The target is a bacterial DUF2795 domain-containing protein, or one domain of it: MSDELLDQAMLFEVVENQLADNYPKQVTETLMRLRMTGHSREEAIELIACALAPEMIDVIEHQQSFNLDRYAGHLAQLPETPWLTDEE

The starting binder is an antibody Fv with a heavy and a light chain: VH: EVQLVESGGGLVQPGGSLRLSCVASGLTFEGYAMSWVRQAPGKGLEWVSAIIPDILLIYYSDSVKGRFTISRDSSMNTLYLQMDSLRVEDTAVYFCARSPISARGRLFFIVDPFDYWGQGTLVTVSS VL: QSVVTQPPSVSAAPGQKVTISCSGGSFIGGGNYVSWYQQLPGTAPKLLIYDNNKRPSGIPDRFSGSKSGTSATLDITGLQTGDEADYYCGTGDDSLNSAVFGGGTKLTVL

Predicted structure:
Amino acid sequence: MSDELLDQAMLFEVVENQLADNYPKQVTETLMRLRMTGHSREEAIELIACALAPEMIDVIEHQQSFNLDRYAGHLAQLPETPWLTDEE
Amino acid sequence: EVQLVESGGGLVQPGGSLRLSCVASGLTFEGYAMSWVRQAPGKGLEWVSAIIPDILLIYYSDSVKGRFTISRDSSMNTLYLQMDSLRVEDTAVYFCARSPISARGRLFFIVDPFDYWGQGTLVTVSS
Amino acid sequence: QSVVTQPPSVSAAPGQKVTISCSGGSFIGGGNYVSWYQQLPGTAPKLLIYDNNKRPSGIPDRFSGSKSGTSATLDITGLQTGDEADYYCGTGDDSLNSAVFGGGTKLTVL
Repeated sequence: MSDELLDQAMLFEVVENQLADNYPKQVTETLMRLRMTGHSREEAIELIACALAPEMIDVIEHQQSFNLDRYAGHLAQLPETPWLTDEE
Repeated sequence: EVQLVESGGGLVQPGGSLRLSCVASGLTFEGYAMSWVRQAPGKGLEWVSAIIPDILLIYYSDSVKGRFTISRDSSMNTLYLQMDSLRVEDTAVYFCARSPISARGRLFFIVDPFDYWGQGTLVTVSS
Repeated sequence: QSVVTQPPSVSAAPGQKVTISCSGGSFIGGGNYVSWYQQLPGTAPKLLIYDNNKRPSGIPDRFSGSKSGTSATLDITGLQTGDEADYYCGTGDDSLNSAVFGGGTKLTVL
């Protein structure tokens, strides 16, 4: 689904842009937390991308405003990803 | 009263740097894509870079990739273009422009139309 | 192809009609929408036509656009001296996730 409009490289690039801009600040905070709890930087970026993907789809495909509160809520749950119910 | 106003152009030597700004009033960047488009003297329009400011999705034309950096302020009303390693062929009037976000055709989200344009700011790269 | 081609110039008398073409195989024929921009001397471009054939508010109906195959056209009827400008088509470049413009057409009203 998301892989036709969003690929993994695009998601990682956006996460890196968010880190470089320090916005939303929750991305940097989440990266630090995941690394302190045993994830490599690469693994942490992959996990953050899982929270980012549905938000980018809403902005791009559904023309919705970026939902920072939902994004931040999902970031706080990482490494758990319960919002990805269609993980198959 | 809708305006996009560019500033920061000027004369610079090859290899130099400039930072352009585009300030919006009466319109929002939220929910839109913002672009820089340039026009060399006597030449046509060339798209340079775009950003979806809400999510920081960013694209560059091949001619500027690695040398230019698009960004915006956290209040979503000022767009920036940091231009490094400037070349003579970068000489142009630089416009900022707004477009809707759309996943249609084969474009992912950089779309025509550019519905609002600034007046432009001139960058001259000359020794 | 990344090149979108327009005739470099067209001319006609006041009251007449002109047609400006815009062609670019994979870009225009690939389902991408075409837009048209008017640039009066010394000014920024202005959107005339979007989504192939739609006019924004304030653009008179003597400006019309169409798309067929790998080509798009802008028709201007009832030419006025104030229409003397450069005209650009714009469309997407699906290979680069970017916008691309035609080379521009200078309209002279004789």

The target site is mostly helical, with nonpolar M10, V14, L52, M56, V59 and I60 alongside polar E13, N17, Q18 and D21. Target loops add E4, L5, Y23, Q63, S65 and F66. Numbering is sequential along each chain.

All structures and outcomes here are computed rather than measured, so real binding may differ. Each round edits the incumbent, the best design so far.

Round 1. Would heavy Y59F change how the binder holds the target?

Result: Yes, predicted binding is stronger. In CDR-H2, the tyrosine only grazes target M10, whereas phenylalanine packs against it, probably because a ring without the hydroxyl better suits methionine. Heavy A103 also gains contact with target E61. Y59F is carried forward.

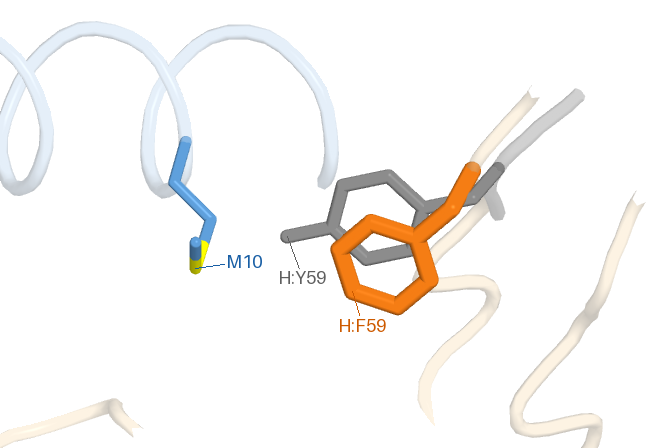
Heavy Y59F beside target M10, with the old side chain gray, the new one orange and target residues blue. The close-ups each come from a single predicted structure, whose polar contacts are dashed; only those that persist from model to model count as bonds in the text.

Round 2. Does heavy I58T undermine what the incumbent does well?

Result: Yes, modelled binding weakens. This CDR-H2 isoleucine brushes target E13 and N17, and threonine makes a hydrogen bond to E13. The new bond apparently does not repay the loss of nonpolar bulk, and isoleucine stays.

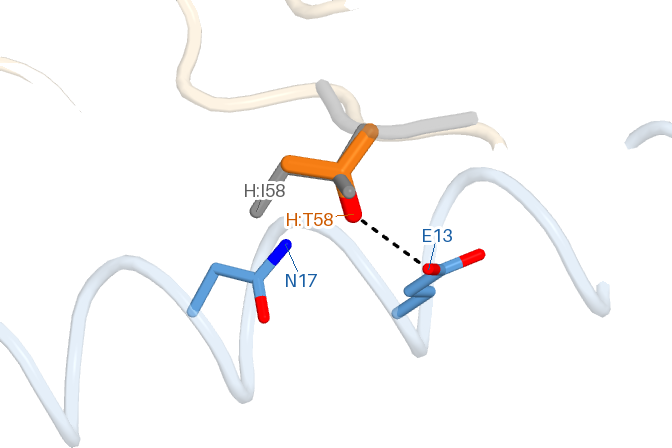
Heavy I58T with target E13 and N17.

Round 3. What happens to binding with heavy R106G?

Result: It is predicted to stay roughly unchanged. The CDR-H3 arginine forms a salt bridge with target D7, while glycine hardly reaches target L5. That bridge seems dispensable, but with no gain the incumbent stands.

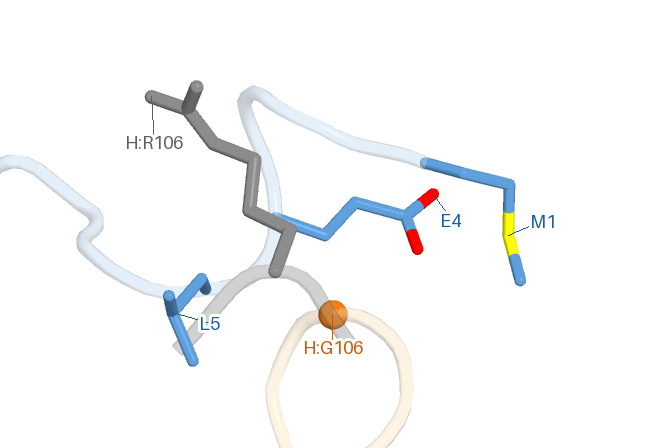
Heavy R106G near target M1, E4 and L5, with the old binder laid onto the new pose.

Round 4. Would heavy D54L make the binder bind any differently?

Result: Yes, far more weakly in the model. The CDR-H2 aspartate rests against target F66, and with leucine the binder cannot be placed reliably. The position may need a polar or acidic group despite its aromatic neighbour. The edit is dropped.

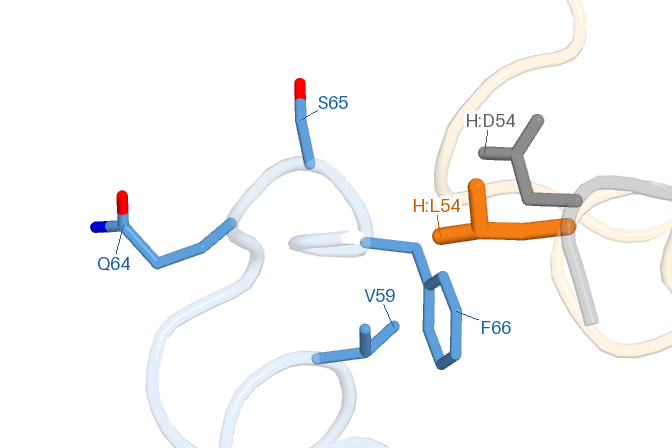
Heavy D54L with target V59, Q64, S65 and F66.

Round 5. Does heavy I58S compromise the incumbent's hold?

Result: Yes, predicted binding falls sharply. Isoleucine has only glancing contact with target E13 and N17, yet serine leaves the binding pose uncertain. Since threonine costs less than the smaller serine, bulk here may support the loop's shape. Isoleucine remains.

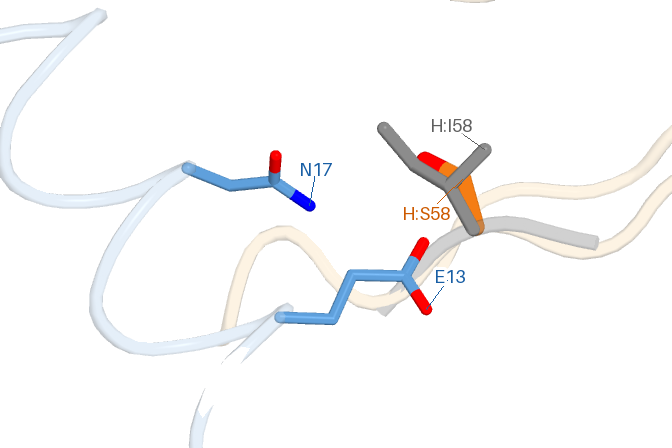
Heavy I58S with target E13 and N17.

Round 6. What happens if we go with heavy L56I?

Result: Computed binding gets much weaker, so leucine is kept. Both isomers make a backbone hydrogen bond from CDR-H2 to target N17 and lie against target N17, Q18 and D21. The contacts do not explain the loss.

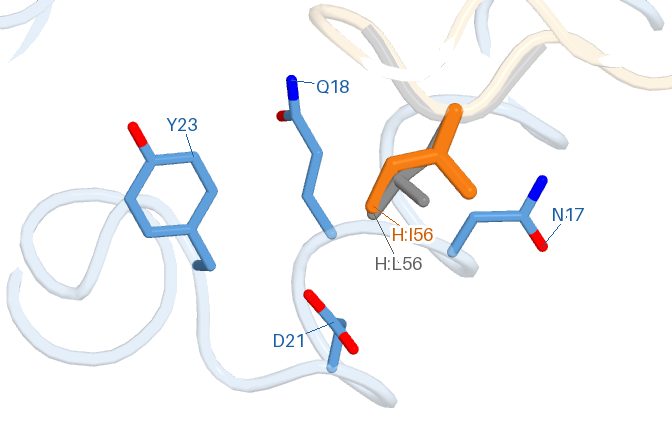
Heavy L56I among target N17, Q18, D21 and Y23.

Round 7. Would heavy L57K alter the grip on the target?

Result: Yes, it is expected to be far weaker. This CDR-H2 leucine covers target M10 and V14, while the lysine variant finds no dependable pose. A charge is probably costly to bury on that nonpolar patch. The incumbent stands.

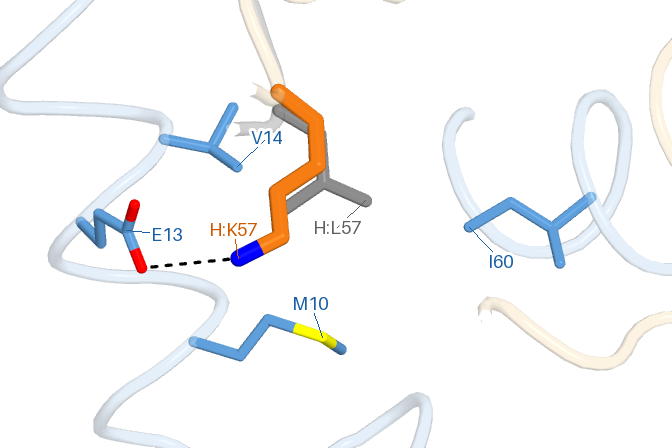
Heavy L57K with target M10, E13, V14 and I60.

Round 8. Does heavy I55V undercut the incumbent?

Result: Yes, by a wide margin in predicted binding. From CDR-H2, isoleucine reaches target M56, V59, I60 and F66, but valine retains only M56 and F66. Heavy F108 picks up target I60, and heavy A103 loses target E61. Valine likely underfills the hydrophobic space and is not kept.

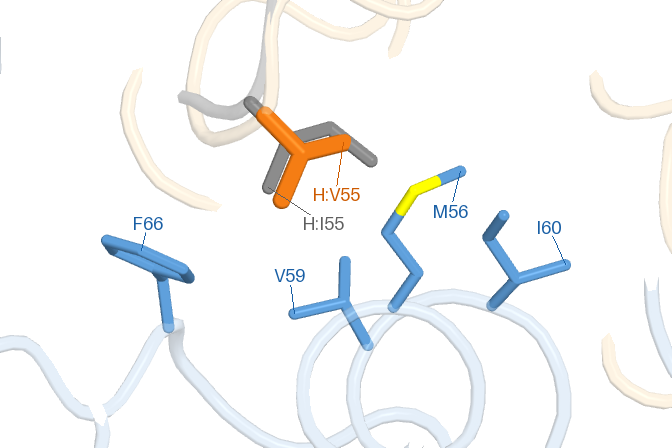
Heavy I55V with target M56, V59, I60 and F66.

Round 9. What does heavy I101Y do to binding?

Result: Modelled binding becomes far weaker. In the incumbent, this CDR-H3 residue makes a backbone hydrogen bond to target Q63. Tyrosine loses it and merely skims target V59, while heavy A103 loses target E61. The large ring may displace the loop, and isoleucine stays.

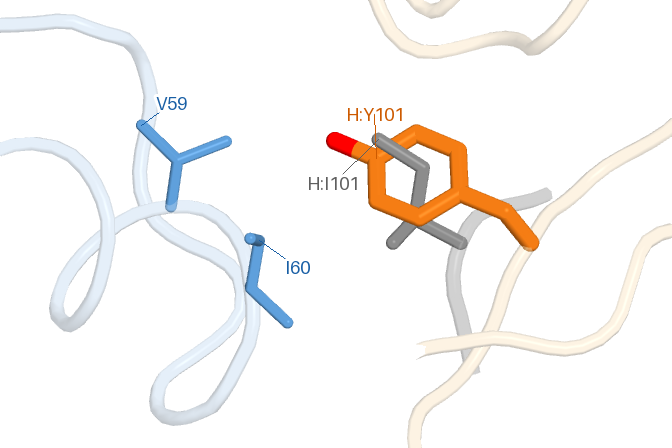
Heavy I101Y beside target V59 and I60.

Round 10. Would heavy I101S/G105V bind any differently from the incumbent?

Result: Yes, much more weakly by prediction. Before these CDR-H3 edits, the heavy I101 backbone bonds to target Q63 and heavy G105 grazes target E61. Afterwards there is no trustworthy pose. Neither edit can be blamed alone, and both are dropped.

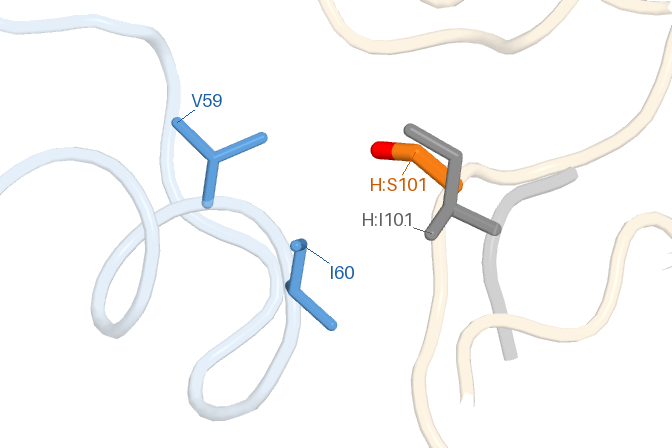
Heavy I101S beside target V59 and I60.

Round 11. Does heavy I52W/light D94S undermine the existing interface?

Result: No, it builds on it, with a large predicted gain in binding. Heavy I52 in CDR-H2 has no consistent target contact, but tryptophan spreads across target M56, V59 and I60. Light position 94, in CDR-L3, makes no lasting contact before or after.

The neighbours adjust. Heavy I55 gives up target V59 and I60, gaining target V14 and a backbone hydrogen bond to target Q18. Heavy L56 stops packing against target Q18, and heavy A103 meets target I60. The broad indole covering a nonpolar surface is the likelier cause of the gain, though the edits are not tested separately. Both are carried forward.

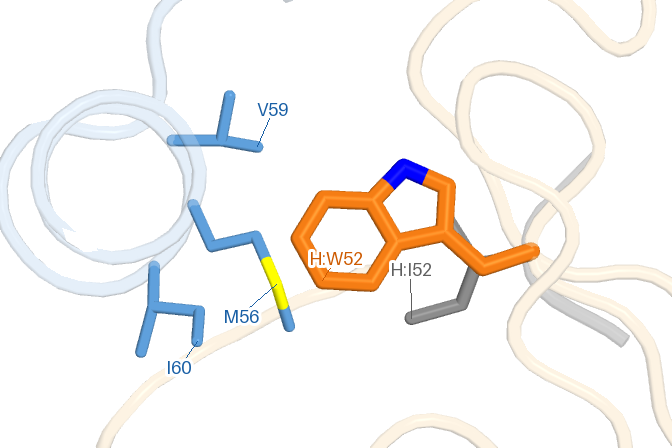
Heavy I52W with target M56, V59 and I60.

Round 12. What happens with heavy I55W/light S95G?

Result: Predicted binding drops steeply. Heavy I55 now sits against target V14, M56 and F66, while light S95 in CDR-L3 has no stable contact. The variant cannot be positioned with confidence. Tryptophan may overcrowd the space, although the light edit could contribute. Neither is kept.

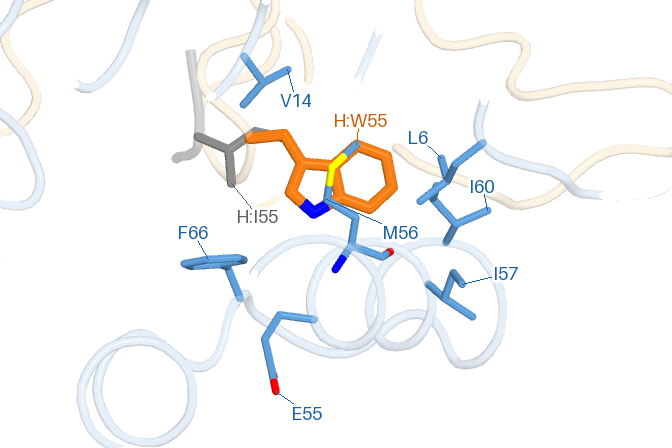
Heavy I55W laid onto the earlier pose, near target V14, M56, I60 and F66.

Round 13. Would heavy I55F shift the strength of binding?

Result: Yes, it is computed to be far weaker. Isoleucine's fit against target V14, M56 and F66 gives way to an unresolved pose. With no accompanying edit, this suggests that an aromatic ring fits poorly here. The incumbent stands.

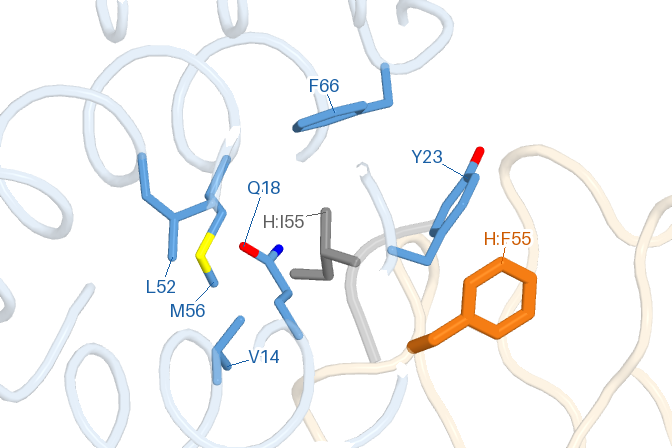
Heavy I55F laid onto the earlier pose, near target V14, Q18, M56 and F66.

Round 14. Does heavy D54E work against the incumbent's strengths?

Result: No, predicted binding improves. Glutamate preserves the packing against target F66 and adds a hydrogen bond to its backbone, although heavy A103 stops packing against target I60. The extra methylene plausibly lends reach while retaining the carboxylate that leucine lacks. D54E joins the incumbent.

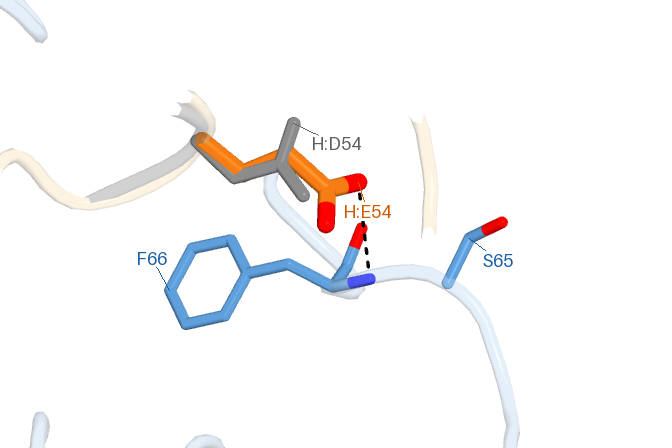
Heavy D54E beside target S65 and F66.

Round 15. What becomes of binding with heavy W52I/V111A?

Result: It weakens in the model. Isoleucine only brushes target V59 and I60, where tryptophan covers both and M56. Heavy I55 returns to target V59, losing target V14 and the bond to Q18, and heavy L56 regains target Q18. Heavy position 111 in CDR-H3 has no steady contact either way. This supports a role for tryptophan without isolating it, and both edits are discarded.

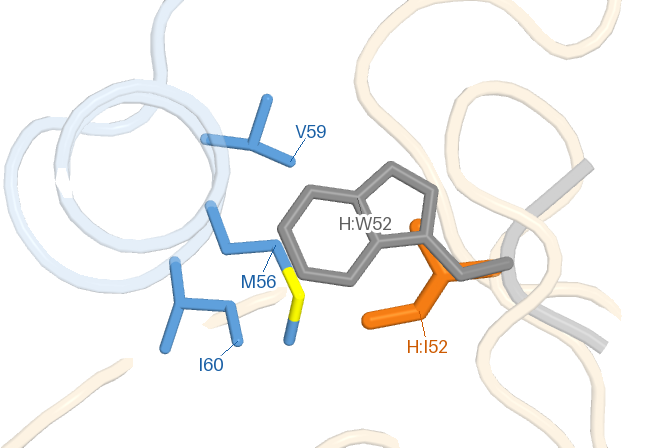
Heavy W52I with target M56, V59 and I60.

Round 16. Would heavy I55Q make a difference to binding?

Result: Yes, it is expected to be much weaker. Glutamine brings a polar amide to where isoleucine meets target V14, M56 and F66, and no reliable pose emerges. Those nonpolar side chains probably cannot satisfy the amide. Isoleucine stays.

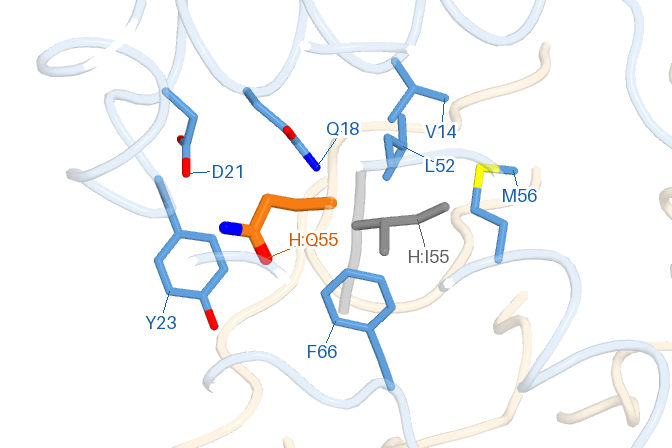
Heavy I55Q laid onto the earlier pose, near target V14, Q18, M56 and F66.

Round 17. Does heavy L56S erode the incumbent's hold?

Result: Yes, modelled binding is far poorer. Serine keeps the backbone hydrogen bond to target N17 but loses leucine's packing against target N17 and D21. Heavy I55 also loses its bond to target Q18, while heavy S74 gains target Y23. Side-chain packing seems to matter even on this polar stretch, and leucine remains.

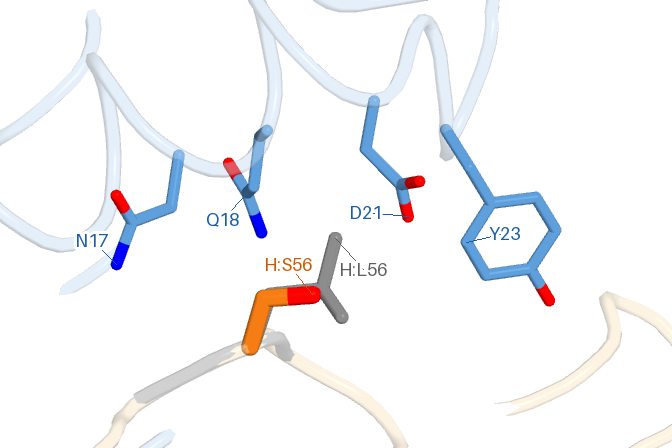
Heavy L56S among target N17, Q18, D21 and Y23.

Round 18. What happens if we go with heavy L57S/I101T?

Result: Predicted binding gets much weaker. Heavy L57 covers target M10 and V14, and heavy I101 now rests on target I60. With both made smaller and polar, the pose is uncertain. Lost hydrophobic contact is a plausible cause, but the two effects cannot be separated. The incumbent stands.

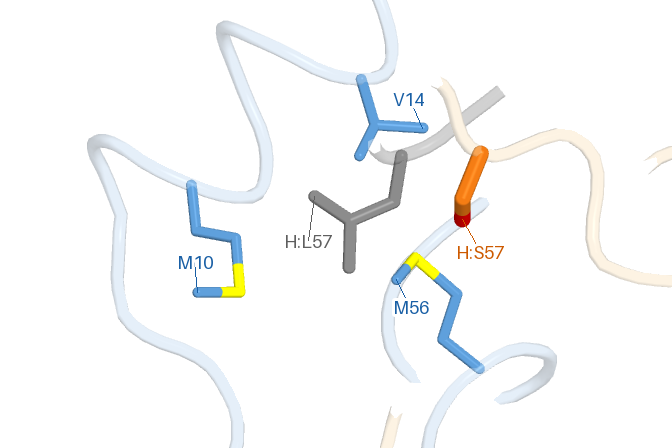
Heavy L57S with target M10, V14 and M56.

The best design carries heavy I52W/D54E/Y59F and light D94S, and is predicted to bind far better than the start, with a confidently modelled interface: VH: EVQLVESGGGLVQPGGSLRLSCVASGLTFEGYAMSWVRQAPGKGLEWVSAIWPEILLIFYSDSVKGRFTISRDSSMNTLYLQMDSLRVEDTAVYFCARSPISARGRLFFIVDPFDYWGQGTLVTVSS VL: QSVVTQPPSVSAAPGQKVTISCSGGSFIGGGNYVSWYQQLPGTAPKLLIYDNNKRPSGIPDRFSGSKSGTSATLDITGLQTGDEADYYCGTGDSSLNSAVFGGGTKLTVL

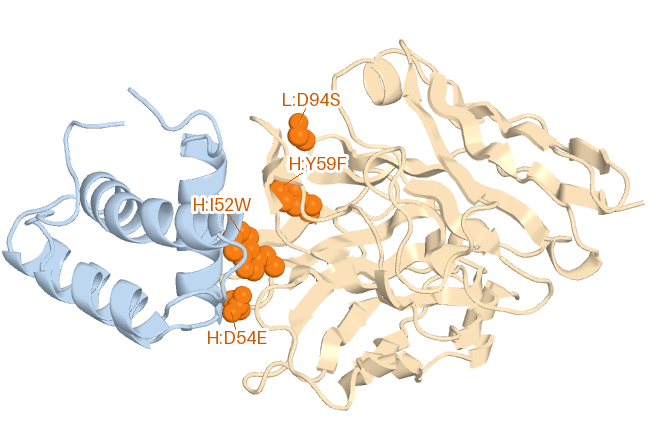
The final complex, with the target pale blue, the binder pale orange and side chains that differ from the start as orange spheres.

For this target, the predictions favor an interface led by heavy CDR-H2. They prefer a broad aromatic, heavy W52, over target M56, V59 and I60, and a long acidic side chain, heavy E54, reaching the backbone of target F66. Closely fitted aliphatic residues follow: heavy I55 against target V14, M56 and F66, heavy L56 against target N17 and D21, and heavy L57 on target M10 and V14. The backbones of heavy I55 and L56 bond to target Q18 and N17, respectively. Isoleucine is favored at heavy 58, and phenylalanine over tyrosine at heavy 59.

Around this core, heavy I101, A103 and F108 in CDR-H3 gather at target I60, with F108 also on target M10. In the framework, heavy R72 forms a salt bridge with target D21 and heavy M76 meets target Y23, though neither is tested. Heavy R106 pairs with target E4 in the final model but appears replaceable.

The predictions disfavor smaller, aromatic or polar replacements at heavy 55, isoleucine or serine at heavy 56, lysine at heavy 57, small polar residues at heavy 58, leucine at heavy 54 and tyrosine at heavy 101. At heavy 55 and 56, even a conservative swap carries a large predicted cost, so shape appears to matter as well as hydrophobicity.